The starting design is a 70-residue minibinder modelled against a histidine kinase/HSP90-like ATPase domain-containing protein from Sphingobacteriaceae. All structures and outcomes here are computed predictions, untested by experiment.

Target sequence: MHTRYSGKYFTFINVSTALTSSLKQVLEYIEENLADFAYAEDIYFKTKAIITELLTNGFKHAGAETVNISIDIDPQYITIVKTDYGIPFPLVVSGSPQGTKTMLSYDIMHHLYAINLNARQVKFLVEDIIGDETDIKGVGEHFGLLIITKCSEEFIYDFDEASKLNTFTAKVKLPPPAHV

Starting design: MLTEEEKFFLRFFALFKVIDDDDGDDDDFFRANSLLDNGDDDDEFVESILSSSSSDEIENFLSIFSNIFL

The binder lays helices 1, 2 and 4 across a mostly helical surface. Its Phe12, Phe16, Phe61, Ile64, Phe65 and Ile68 gather around target Phe45, while helix 2 runs past target Leu19, Thr56 and Lys60. Each design makes one replacement in the template, the best binder so far.

## Design 1: position 33

The variant with asparagine 33 to arginine is predicted to roughly preserve affinity. Asn33, in binder helix 2, rests against target Thr56. Arginine keeps that contact and adds a salt bridge to target Glu53, but binder Phe12, Phe29 and Leu36 each lose some packing, which may cancel the gain. The template is unchanged.

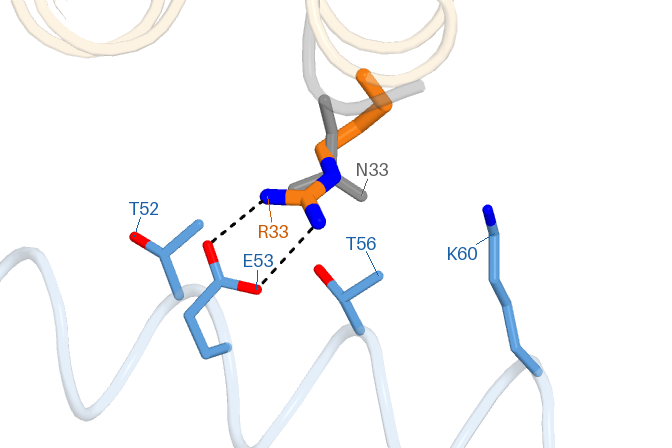
Asparagine 33 to arginine, with the old side chain gray, the new one orange, and target Thr52, Glu53, Thr56 and Lys60 blue. Throughout, dashed lines are the polar contacts of just the one model drawn; the text goes by what most predictions agree on, which may be fewer bonds.

## Design 2: position 20

Once aspartate 20 to asparagine is introduced, the predicted interaction weakens sharply. Asp20, in binder helix 1, forms a salt bridge with target Lys48. Asparagine is similar in size but uncharged, and the variant cannot be placed reliably on the target. The charge probably matters, and Asp20 stays.

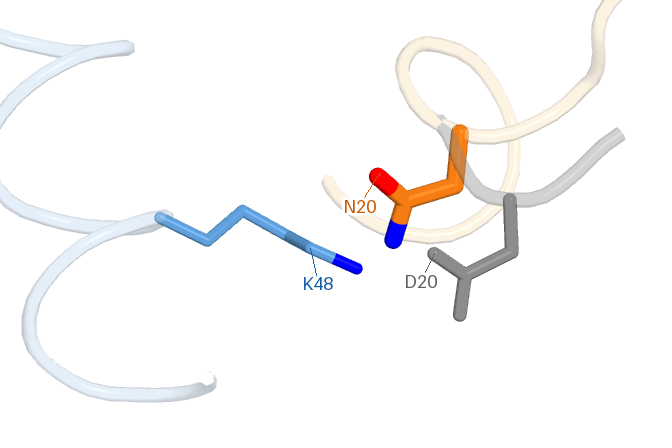
Aspartate 20 to asparagine, beside target Lys48.

## Design 3: position 60

The effect of asparagine 60 to histidine on predicted binding is about neutral. Asn60, in binder helix 4, hydrogen-bonds to target Glu41, and histidine, which can also donate a hydrogen bond, does the same. Binder Phe8 loses contact with target Met109 at little apparent cost. The template keeps asparagine.

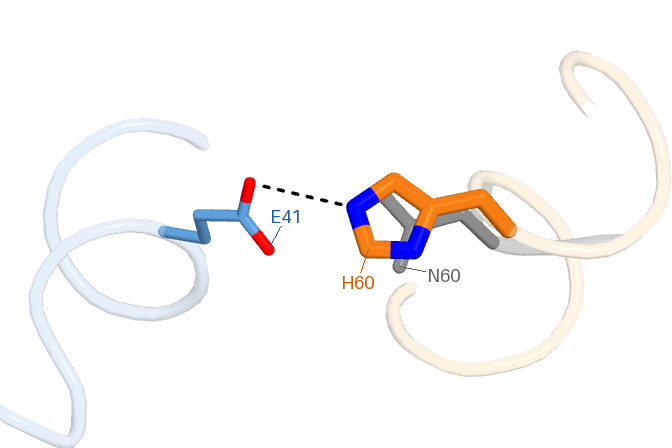
Asparagine 60 to histidine, beside target Glu41.

## Design 4: position 70

Changing leucine 70 to asparagine lowers predicted affinity. Leu70, the binder's last residue, lies against Met109 in a target loop, whereas asparagine finds no lasting partner. Binder Phe8 also leaves Met109, and Phe65 leaves target Phe45. A polar amide seems a poor match for the nonpolar methionine, and leucine is retained.

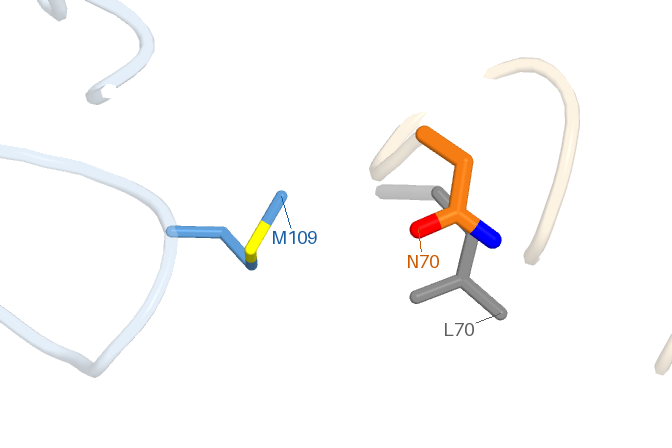
Leucine 70 to asparagine, near target Met109.

## Design 5: position 20

With aspartate 20 to glutamine in place, the modelled interaction is much weaker. Glutamine reaches farther than aspartate but cannot form its salt bridge with target Lys48, and again no dependable binding arrangement emerges. Amides of different lengths fare alike, which points to the missing negative charge. The template stands.

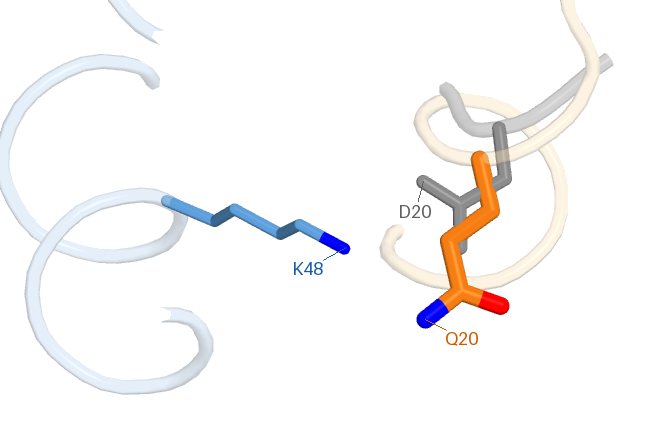
Aspartate 20 to glutamine, beside target Lys48.

## Design 6: position 29

Replacing phenylalanine 29 with valine has little effect on predicted binding. The ring, in binder helix 2, spans target Leu19, Leu23, Thr52 and Thr56; the smaller valine reaches only Leu19.

Other contacts rearrange. Binder Glu5 meets target Ile108, Leu15 meets Thr52, and Asn33 hydrogen-bonds to Thr56, while the binder's Ile19, Asp21 and Asn60 each lose a contact. The gains may offset the losses, and Phe29 remains.

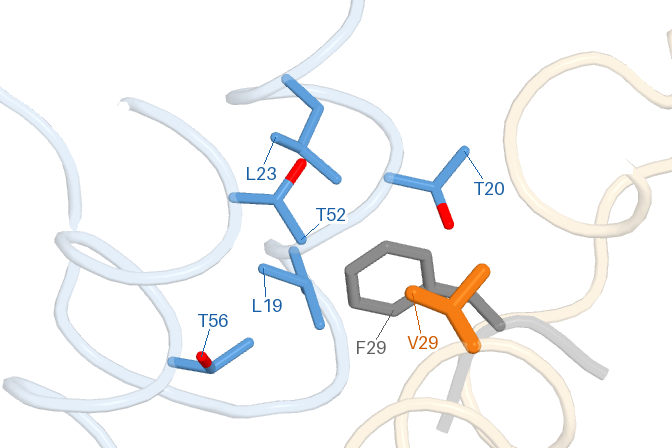
Phenylalanine 29 to valine, among target Leu19, Thr20, Leu23, Thr52 and Thr56.

## Design 7: position 60

The asparagine 60 to leucine variant is predicted to have lower affinity. Leucine cannot reproduce the hydrogen bond to target Glu41 and only grazes it. Binder Phe69 gains packing on target His110, but Asp21 loses its backbone bond to target Lys24, and Phe29 leaves target Thr56. Since histidine is tolerated, this position seems to prefer a hydrogen-bond donor. Asn60 stays.

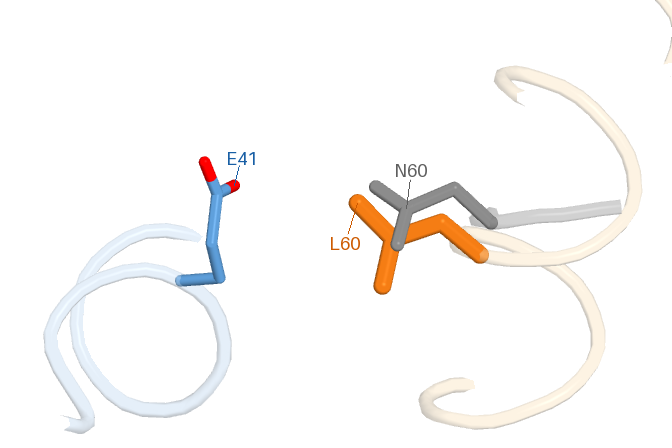
Asparagine 60 to leucine, beside target Glu41.

## Design 8: position 61

Once phenylalanine 61 to tyrosine is introduced, predicted binding weakens greatly. The ring, in binder helix 4, still sits against target Phe45, and its new hydroxyl hydrogen-bonds to target Lys48. However, binder Ile19 loses contact with that lysine, and Phe8 and Phe29 also lose packing. The hydroxyl may disturb the fit around Lys48, though the contacts do not fully explain so large a drop. The template keeps phenylalanine.

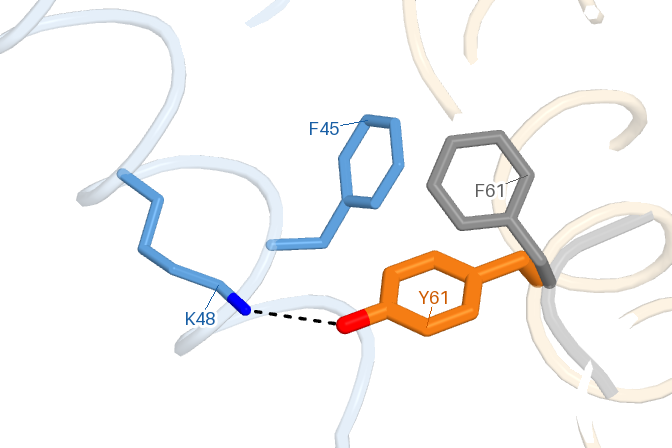
Phenylalanine 61 to tyrosine, with target Phe45 and Lys48.

## Design 9: position 37

The effect of aspartate 37 to histidine on predicted binding is positive. Asp37, in binder helix 2, forms a salt bridge with target Lys60 but also sits near the negative Glu53. Histidine gives up the bridge and hydrogen-bonds to Glu53 instead. Relieving the repulsion probably outweighs both that sacrifice and the packing lost at target Thr17 and Thr56. This design becomes the template.

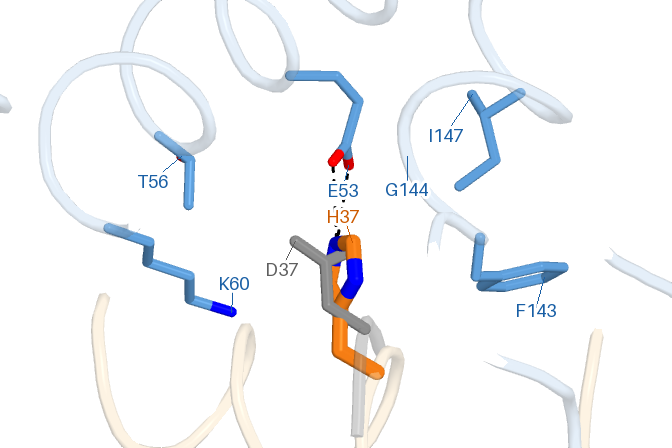
Aspartate 37 to histidine, among target Glu53, Thr56, Lys60, Phe143, Gly144 and Ile147.

## Design 10: position 33

The variant with asparagine 33 to leucine has higher predicted affinity. In the current template, Asn33 hydrogen-bonds to target Lys60. Leucine trades that bond for packing against target Thr56, whose methyl group offers a nonpolar surface, and binder Leu36 comes into contact with target Ile147. A snugger fit of helix 2 is a plausible cause. Leu33 joins His37 in the template.

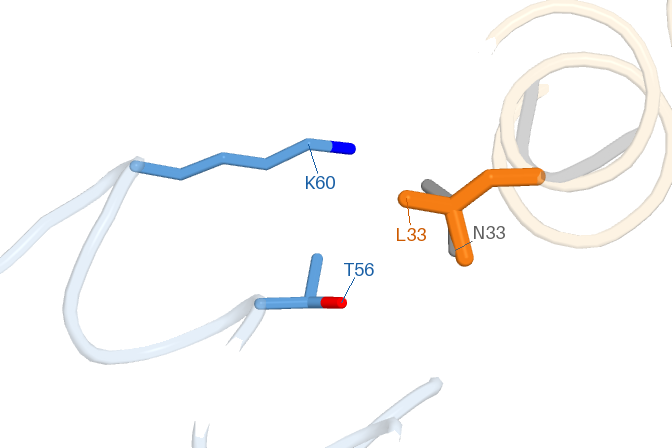
Asparagine 33 to leucine, with target Thr56 and Lys60.

## Design 11: position 69

With phenylalanine 69 to lysine introduced, the predicted interaction weakens markedly. Phe69, in binder helix 4, nestles against target Phe45, Ile147 and Lys150, and its backbone hydrogen-bonds to His110. Lysine has only a backbone bond to Lys150. Binder Ile68 also loses its hold on Lys150, although Leu70 moves against it. A flexible, charged chain probably cannot stand in for the ring in this largely nonpolar site. Phe69 stays.

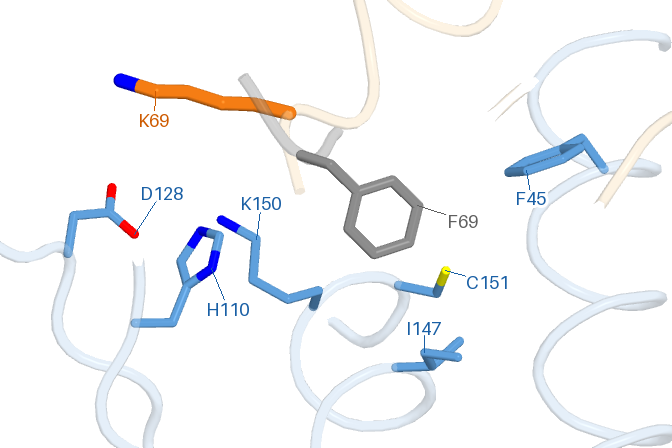
Phenylalanine 69 to lysine, among target Phe45, His110, Asp128, Ile147, Lys150 and Cys151.

## Design 12: position 26

The predicted effect of aspartate 26 to asparagine is roughly neutral. Asp26, in binder helix 2, hydrogen-bonds to target Thr20. Asparagine keeps this bond, adds one to the backbone of target Thr17, and packs against both threonines. Unlike Asp20, this aspartate has an uncharged partner, which may explain why an amide serves equally well. The template is unchanged.

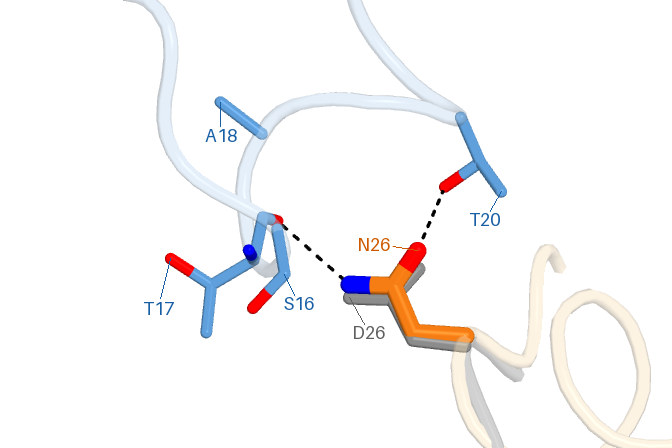
Aspartate 26 to asparagine, near target Ser16, Thr17, Ala18 and Thr20.

## Design 13: position 33

Changing leucine 33 to lysine reduces predicted affinity. Lysine keeps leucine's packing on target Thr56, hydrogen-bonds to it, and forms a salt bridge with target Glu53. Binder Phe29 and His37 gain packing, while Asp21 loses its backbone bond to target Lys24.

These contacts do not readily explain the decline. As with arginine, bridging to Glu53 brings no net benefit, perhaps because a long, charged chain must give up water and mobility to do so. Leucine is retained.

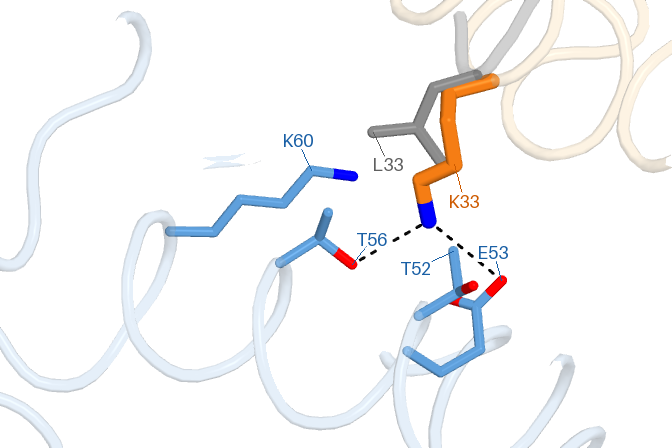
Leucine 33 to lysine, with target Thr52, Glu53, Thr56 and Lys60.

## Design 14: position 68

Once isoleucine 68 to glutamate is introduced, the modelled interaction weakens severely. Ile68, in binder helix 4, packs against target Phe45, Lys46 and Lys150, with a backbone hydrogen bond to Lys150. The glutamate variant has no trustworthy placement on the target. Despite their positive tips, these lysines probably offer mainly their hydrocarbon stems here, forming a nonpolar site with Phe45. Ile68 remains.

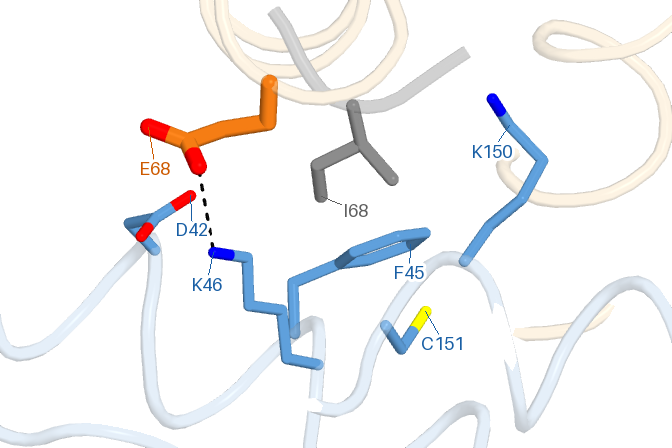
Isoleucine 68 to glutamate, among target Asp42, Phe45, Lys46, Lys150 and Cys151.

## Design 15: position 11

The effect of arginine 11 to asparagine on predicted binding is positive. Neither side chain, in binder helix 1, makes a persistent contact with the target, so the contacts offer no explanation. An indirect effect on the binder's shape or charge is possible. The replacement is carried forward.

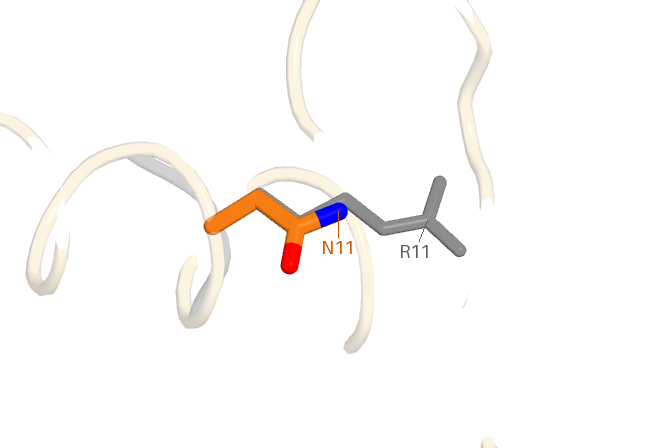
Arginine 11 to asparagine, with no target residue close enough to draw.

## What this target favors

The best design combines aspartate 37 to histidine, asparagine 33 to leucine and arginine 11 to asparagine. It is predicted to bind far better than the start, with a confidently modelled interface in which binder His37 hydrogen-bonds to both target Glu53 and Lys60.

Final design: MLTEEEKFFLNFFALFKVIDDDDGDDDDFFRALSLLHNGDDDDEFVESILSSSSSDEIENFLSIFSNIFL

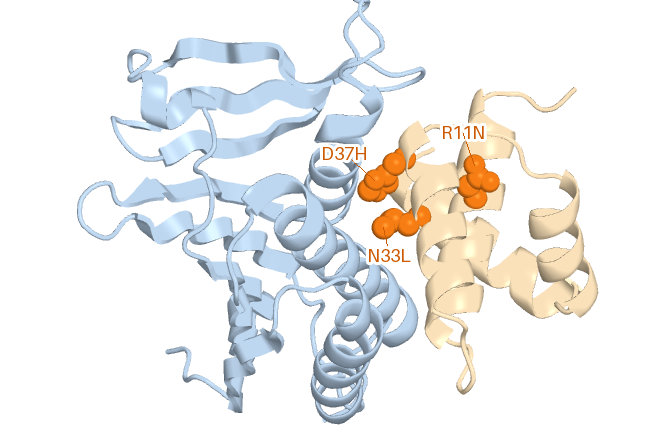
The final complex, with the target pale blue, the binder pale orange, and side chains that differ from the start as orange spheres.

The predictions favor nonpolar coverage of target Phe45, Ile147 and the stem of Lys150. Binder Phe61, Ile68 and Phe69 appear central to it, joined by Phe12, Phe16, Ile64 and Phe65, which are never varied. Leucine suits position 70 against target Met109 and position 33 against target Thr56.

Among polar contacts, they favor a negative charge at binder position 20 for target Lys48, a hydrogen-bond donor at 60 for target Glu41, and histidine at 37 beside target Glu53. Position 26 accepts asparagine and 29 accepts valine, while 11 prefers asparagine to arginine for unclear reasons.

The predictions argue against neutralizing binder Asp20, putting charges at 68 or 69, adding a hydroxyl at 61, or leaving an acid at 37. A new salt bridge or hydrogen bond is not enough to make a replacement favorable, so each should be weighed against the packing it disturbs.